# Computed substitutions at a nanobody interface with a DUF4258 protein

The target was a DUF4258 domain-containing protein from *Thermofilum adornatum*, possibly one domain of a longer chain.

Target sequence: MIKKKLVFTKHAREAIVKRELDAESILNAILAPDELFWDRRSGCMVAIKKDDLALIVVYEVTNEKFRVVTAFKSSKLVKLIRSKLSKGFWVKIQ

Starting nanobody, numbered sequentially along the chain: DVQLVESGGGLVQPGGSLRLSCAASESISIFIPMAWYRQGPGEQRELVAVIVFNSGTRYADSVKGRFTISRDNAKNMVYLLMSNLRPEDTAVYYCNRLGKGPWGQGTQVTVSS

Predicted starting complex, target first:
Amino acid sequence: MIKKKLVFTKHAREAIVKRELDAESILNAILAPDELFWDRRSGCMVAIKKDDLALIVVYEVTNEKFRVVTAFKSSKLVKLIRSKLSKGFWVKIQ
Amino acid sequence: DVQLVESGGGLVQPGGSLRLSCAASESISIFIPMAWYRQGPGEQRELVAVIVFNSGTRYADSVKGRFTISRDNAKNMVYLLMSNLRPEDTAVYYCNRLGKGPWGQGTQVTVSS
């Protein structure tokens, strides 16, 4: 299996430092998400990994790389998902 | 740039079956969602089916239970198996990475008695 590069936008790098996230957890969410959505507005993928707080990773994917746009944790995952689906912003893929 | 070519369309009677093929010019990562869309006469293009990984699938309500999307990564192929076809399935069918353009010529499916 050829591993893709994990790269970060400037915004994502700043968000990761501010929110004390780590790249390994972000990659794990992308490779093995508990839920996966597609954001119709931005065209980005949205991977969710559930733990004490849900880790949400917004990213783009090509054959060569995963490009993280932002990442954050949320304690109100159900409300977040319901809002995005009801507005038609997210399409559930997995 | 990956080129995608649709084929397998044709004229079929209601209740019939067809398998559409999408040939990619190179391999496409399983982490990239691939999709089939369709556009009927005078209609907007609509998303029909999505596949991500080898088994994460989602379908439009109008085709659920009748259509099956699949992929063969060794052959760089994505397929849409259409069963129990109805006249309202008549459309040009397109394959692409989810949310991407531009669109190819597609493949025409016509369901008529």

All structures and binding outcomes described here were computed by models; none was measured in an experiment.

## CDR2 and CDR3 near Leu36 and Trp38

Round 1 combined F53I in CDR2 with G99E in CDR3. The pair was predicted to diminish binding severely, and the starting design remained the reference. In that design, the binder's Phe53 packed against target Pro33, Leu36 and Gln94, while Gly99 made only slight contact with target Trp38. With both substitutions the model no longer placed the nanobody reliably, so there were no new contacts to compare. Ile53 lacks the aromatic ring of Phe, and Glu99 brought a charge close to Trp38. Either change may have contributed, and the round could not separate them.

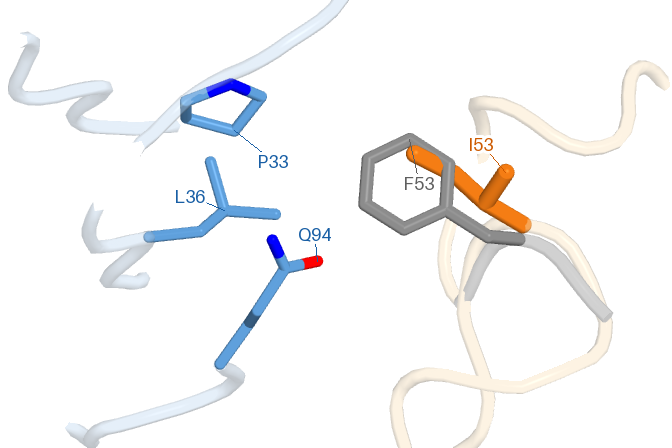
Close-up of F53I, with the old side chain in gray, the new one in orange and target residues Pro33, Leu36 and Gln94 in blue. Each close-up shows one of several predicted models, with close polar atoms joined by dashes; a bond that most other predictions lack is treated as absent in the text.

## The flanks at Lys4 and Lys92

Round 2 paired S29D in CDR1 with R58Y in CDR2. Predicted binding was stronger, and both substitutions entered the reference. Ser29 had hydrogen-bonded to target Lys4, and its backbone to target Asn63. Asp29 instead formed a salt bridge with Lys4 and packed against target Ile2. At the other flank, Arg58 had packed on target Lys92 and hydrogen-bonded to its backbone, whereas Tyr58 packed on target Val91. A likely reason for the gain is that acidic Asp29 complements basic Lys4, though Tyr58 may have contributed as well.

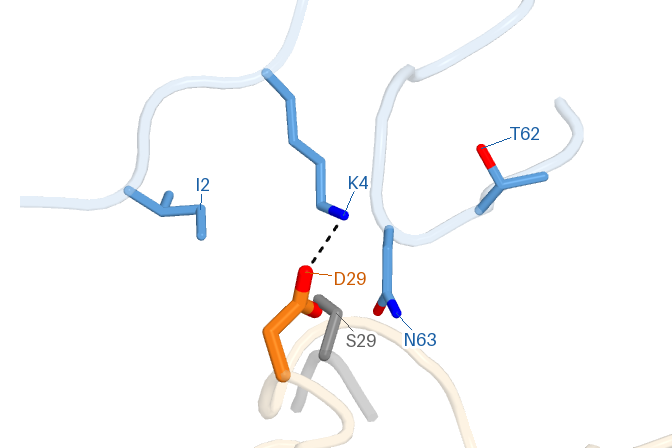
S29D in close-up, with target residues Ile2, Lys4, Thr62 and Asn63.

Round 3 changed the same two positions again, with D29Y and Y58H. The double mutant was far less likely to bind, by the model, and the reference kept Asp29 and Tyr58. No dependable placement emerged, so the fate of the individual contacts is unknown. Tyr29 carries no negative charge and could not have preserved the salt bridge with Lys4, which may be part of the explanation. The share owed to His58 remained open.

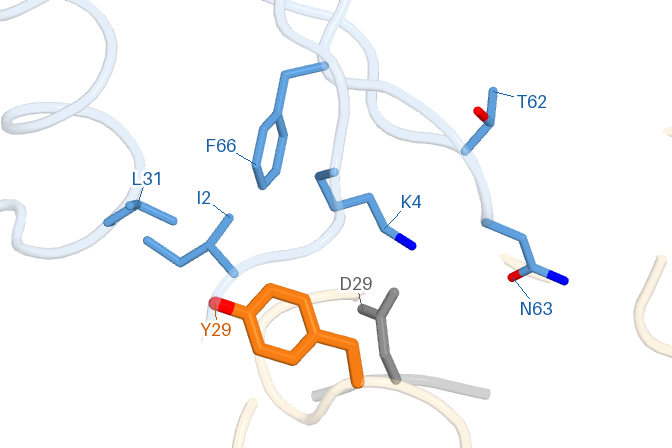
D29Y in close-up, with target residues Ile2, Lys4, Leu31, Thr62, Asn63 and Phe66.

## CDR1 along Val61, Asn63 and Lys4

Round 4 made a single substitution, I32L, in CDR1. It was computed to be favorable, and Leu32 joined the reference. Ile32 had packed on target Val61, Thr62 and Asn63, and Leu32 packed on the same three residues. Elsewhere, the binder's Val2 gained contact with Asn63 and its Leu98 with target Met45, while Phe31 lost contact with Lys4. Ile and Leu are equally hydrophobic and nearly the same size, so the contacts give no clear reason for the gain.

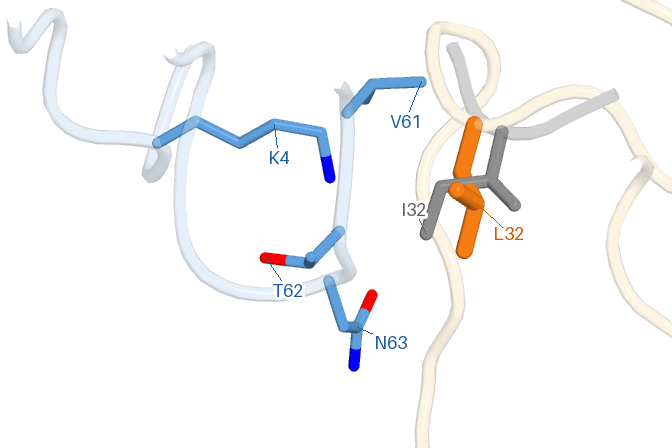
I32L in close-up, with target residues Lys4, Val61, Thr62 and Asn63.

Round 5 tested D29G alone. Predicted binding was weaker, and Asp29 stayed in the reference. The salt bridge to Lys4 disappeared, leaving Gly29 with little more than a slight contact with Asn63. The nanobody also shifted on the target: its Pro33 and Val52 gained contacts, while Val2 and the backbone of Ser27 lost theirs with Asn63. Because nothing else was changed, this round tied the loss to position 29. The missing negative charge is the simplest explanation.

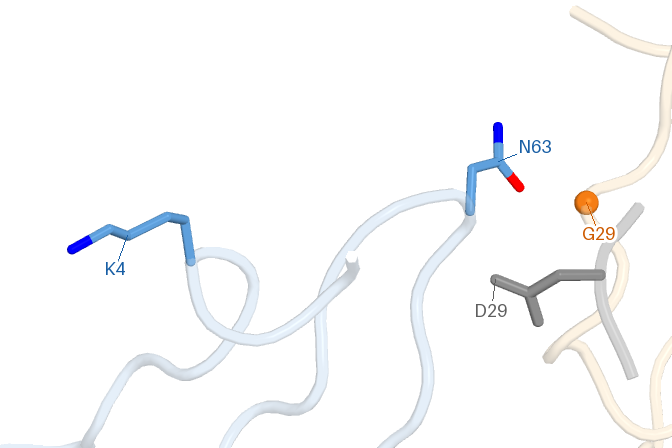
D29G in close-up, with target residues Lys4 and Asn63.

## Phe31, position 32 and CDR3

Round 6 joined F31L in CDR1 to L98G in CDR3. The combination was expected to reduce affinity greatly, so the reference was unchanged. Phe31 had packed on target Ile2, Leu31 and Phe66; the binder's Leu31 kept Phe66 and touched Lys4, but lost the other two. Leu98 had packed on target Trp38, Met45 and Ile93, whereas Gly98 only grazed Trp38 and Gly43. Both substitutions removed hydrophobic bulk, which may explain the drop, but the round did not show which loss mattered more.

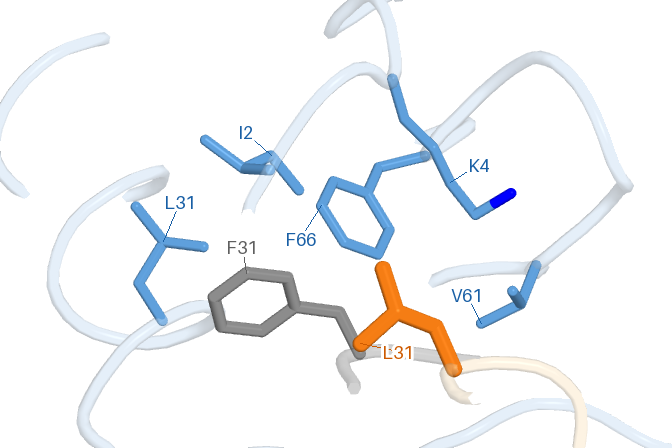
F31L in close-up, with target residues Ile2, Lys4, Leu31, Val61 and Phe66.

Round 7 kept Leu98 and combined F31L with L32I. This pair, too, was computed to be strongly unfavorable, and the reference stood. The model could not settle on a placement, leaving no contacts to read. Phe31 was again replaced by a smaller side chain without an aromatic ring, a plausible source of trouble, but the effect of Ile32 could not be separated from it.

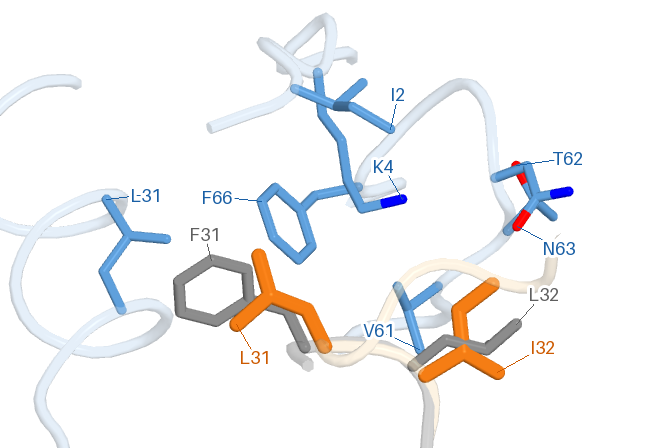
L32I and F31L in close-up, with target residues Ile2, Lys4, Leu31, Val61, Thr62, Asn63 and Phe66.

Round 8 left Phe31 in place and combined L32I with L98G. Together they were predicted to boost binding, and the reference now carried Ile32 and Gly98. Ile32 kept Val61 and Thr62 but lost Asn63, and Gly98 gave up the packing of Leu98 on Met45 and Ile93. In exchange, the binder's Pro33 and Ala35 came to pack on Trp38, and its Leu47 on target Arg40. Removing the bulk of Leu98 may have let neighboring residues approach Trp38, although the benefit belongs to the pair.

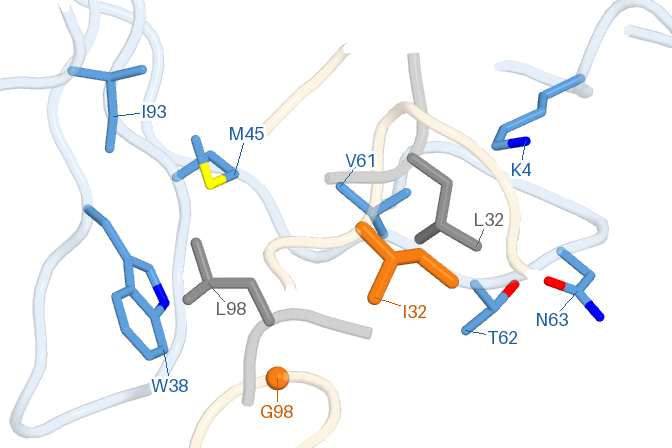
L32I and L98G in close-up, with target residues Lys4, Trp38, Met45, Val61, Thr62, Asn63 and Ile93.

Round 9 introduced F31Y and G98Q. Predicted binding was essentially unchanged, and the reference was retained. Tyr31 packed on Lys4, Leu31 and Phe66 of the target, exactly as Phe31 had. Gln98 replaced a slight contact with a hydrogen bond to the backbone of Val61. Tyr keeps the aromatic ring, which may be why it was tolerated. The added hydrogen bond brought no net predicted gain to the pair.

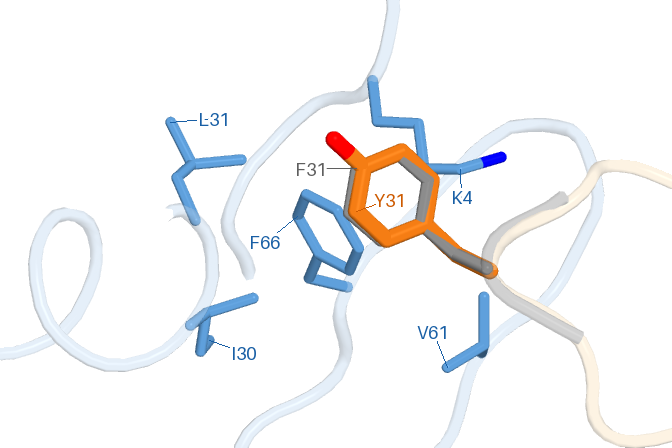
F31Y in close-up, with target residues Lys4, Ile30, Leu31, Val61 and Phe66.

## CDR2 and CDR3, with CDR1 at Lys4

Round 10 put V52W in CDR2 together with R97N in CDR3. The double mutant was predicted to bind far more weakly, and the reference was not replaced. Val52 had packed on Met45 and Ile93, while Arg97 had only brushed Asn63. The altered nanobody had no trustworthy placement. Trp is much larger than Val and may not have fitted against Met45 and Ile93, but R97N was not tested separately.

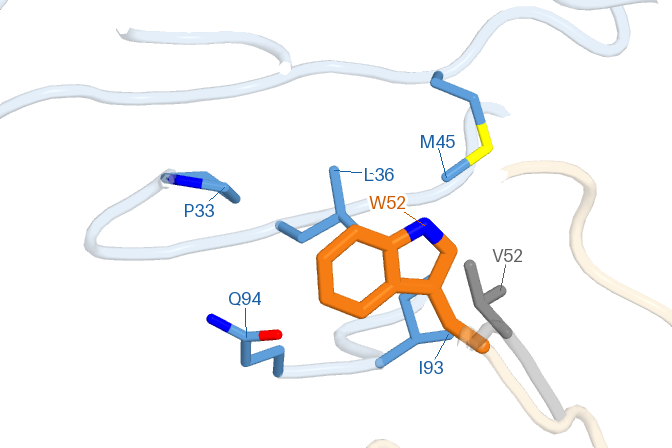
V52W in close-up, with target residues Pro33, Leu36, Met45, Ile93 and Gln94.

Round 11 paired D29L with R97Q. By the model, this version was much less likely to bind, and Asp29 and Arg97 were kept. Leu29 still packed on Asn63 and added target Glu64, but the salt bridge with Lys4 was gone. Gln97 lost even the slight contact Arg97 had made. An uncharged side chain cannot pair with Lys4, which probably accounts for part of the loss, with the contribution of Gln97 unresolved.

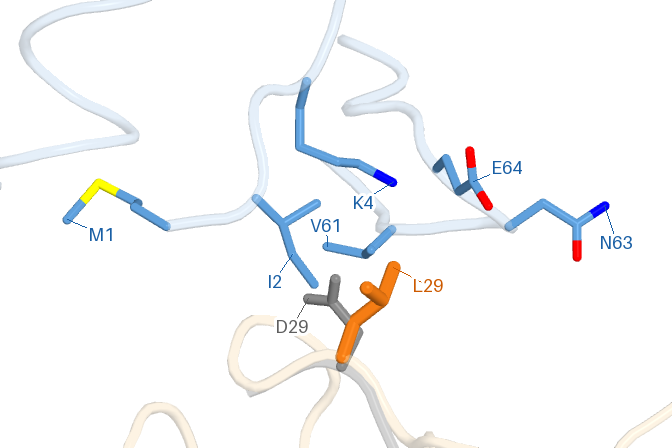
D29L in close-up, with target residues Met1, Ile2, Lys4, Val61, Asn63 and Glu64.

Round 12 tried F53Y with R97Y. The pair was expected to reduce affinity, and the reference held. Tyr53 kept the packing of Phe53 on Leu36 and added a hydrogen bond to the backbone of target Ile30. Tyr97, like Arg97, touched Asn63 only slightly. These contacts do not explain the decline; if anything, they suggest a small gain.

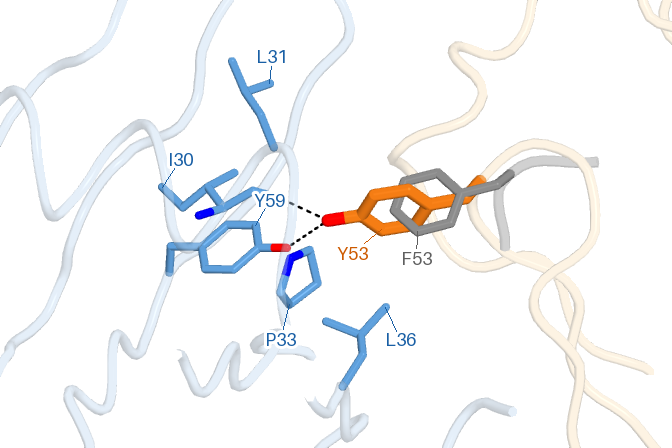
F53Y in close-up, with target residues Ile30, Leu31, Pro33, Leu36 and Tyr59.

Round 13 tested F31L by itself. It was computed to be unfavorable, and Phe31 remained in the reference. Phe31 had packed on target Lys4, Leu31 and Phe66, but the new Leu kept only Phe66. The backbones of Ser27 and Asp29 gained hydrogen bonds to Asn63, yet predicted binding still fell. The smaller, non-aromatic side chain probably covered too little of this hydrophobic patch.

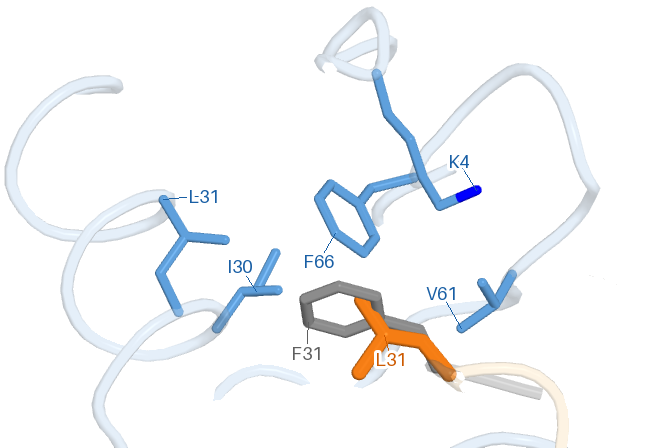
F31L in close-up, with target residues Lys4, Ile30, Leu31, Val61 and Phe66.

## The CDR2 edge and the residues facing Trp38

Round 14 changed one CDR2 residue, T57F. The model saw no meaningful difference in binding, and Thr57 was retained. The residue at this position joined target Gln94 through a hydrogen bond between the two backbones, and Phe57 preserved it. Its larger side chain added no recorded contact, in keeping with the neutral result.

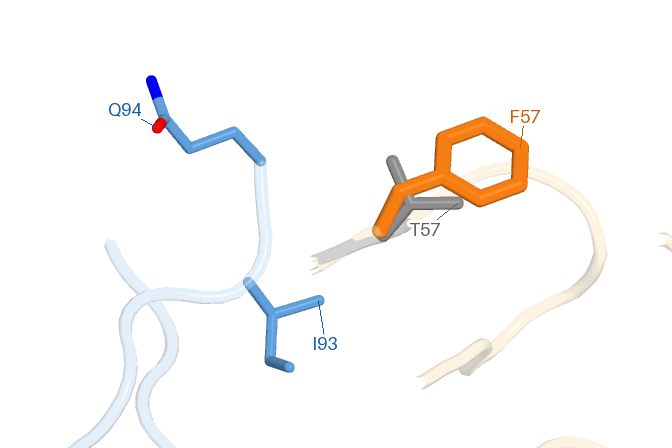
T57F in close-up, with target residues Ile93 and Gln94.

Round 15 combined A35V with Y58K. Predicted binding was far weaker, and neither substitution was adopted. Val35 still packed on Trp38, and Lys58 still packed on Val91, so the direct contacts looked much the same. The backbone hydrogen bond between Thr57 and Gln94 was lost, however. Lys58 also placed a positive charge near Lys92, where repulsion may have hurt, but A35V could have contributed too.

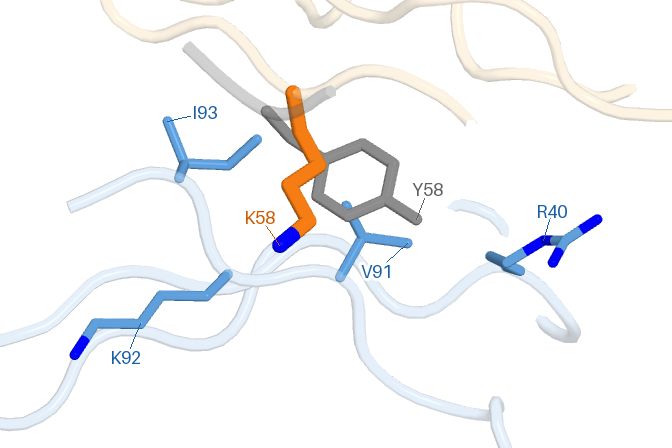
Y58K in close-up, with target residues Arg40, Val91, Lys92 and Ile93.

Round 16 brought in S27R in CDR1 and Y58W in CDR2. The two were predicted to enhance affinity, and both became part of the reference. Ser27 had held no steady contact, whereas the backbone of Arg27 hydrogen-bonded to Asn63, as did that of Asp29. Trp58 packed on Lys92 as well as Val91. The broader aromatic surface of Trp may have helped, but the gain was shared with S27R, whose side chain showed no recorded contact of its own.

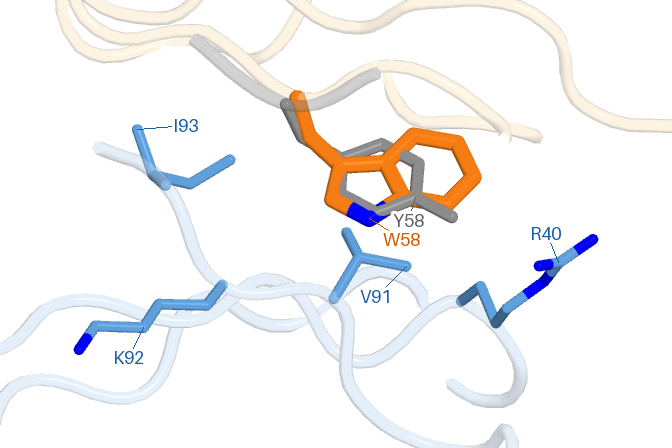
Y58W in close-up, with target residues Arg40, Val91, Lys92 and Ile93.

Round 17 tested P33F in CDR1. This single substitution was predicted to diminish binding drastically, and Pro33 was kept. Pro33 had packed on Trp38 and Met45; with Phe33 the model lost any reliable placement. The larger side chain may simply not have fitted there.

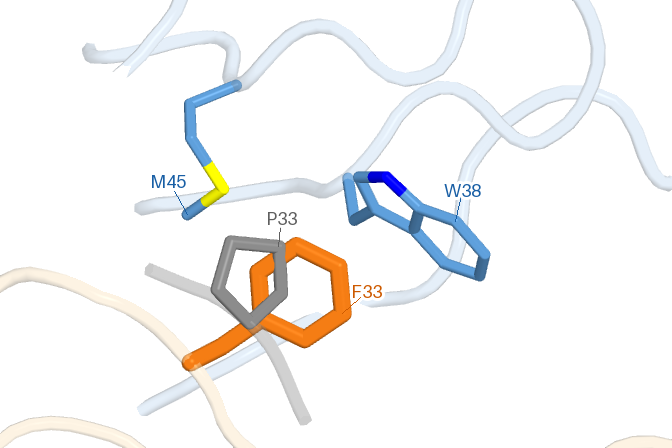
P33F in close-up, with target residues Trp38 and Met45.

## The final interface

The best design was therefore the reference from round 16. It differed from the start by S27R, S29D, R58W and L98G, with position 32 back to its original Ile. Its predicted binding was far stronger than that of the starting nanobody, and its modelled interface was confident.

Final nanobody: DVQLVESGGGLVQPGGSLRLSCAASERIDIFIPMAWYRQGPGEQRELVAVIVFNSGTWYADSVKGRFTISRDNAKNMVYLLMSNLRPEDTAVYYCNRGGKGPWGQGTQVTVSS

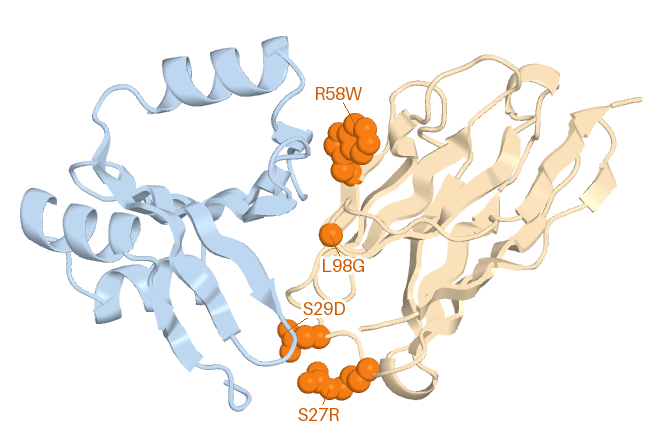
The whole final complex, with the target in pale blue, the nanobody in pale orange and the side chains that differ from the start as orange spheres.

## What this target wants from a binder

The predictions favored an acidic residue at binder position 29, facing Lys4. Gly alone weakened predicted binding there, and Tyr and Leu failed in combinations. Position 31 called for an aromatic side chain against Leu31 and Phe66 of the target: Leu was worse alone, while Tyr was tolerated alongside G98Q. Position 32 favored a medium-sized hydrophobic residue on Val61 and Thr62, with the choice between Ile and Leu depending on the rest of the design.

Around Trp38 and Met45, compact residues were favored. Pro33 should be kept, since Phe was strongly unfavorable; Ala35 and Val52 are also best kept, though their larger replacements were tested only in pairs. Gly98 worked in the final design, but its benefit was never isolated. Phe53 on Leu36 is the safer choice, as both of its replacements came in losing pairs.

At position 58, the predictions leaned toward a broad aromatic residue on Val91 and Lys92, and away from Lys, again only from paired changes. Position 57 tolerated Phe and contributed mainly through its backbone. Arg27 belonged to a favorable pair, but its side chain has no demonstrated role. Arg97 made little contact, yet no replacement improved the predictions, so there is no computed case for changing it.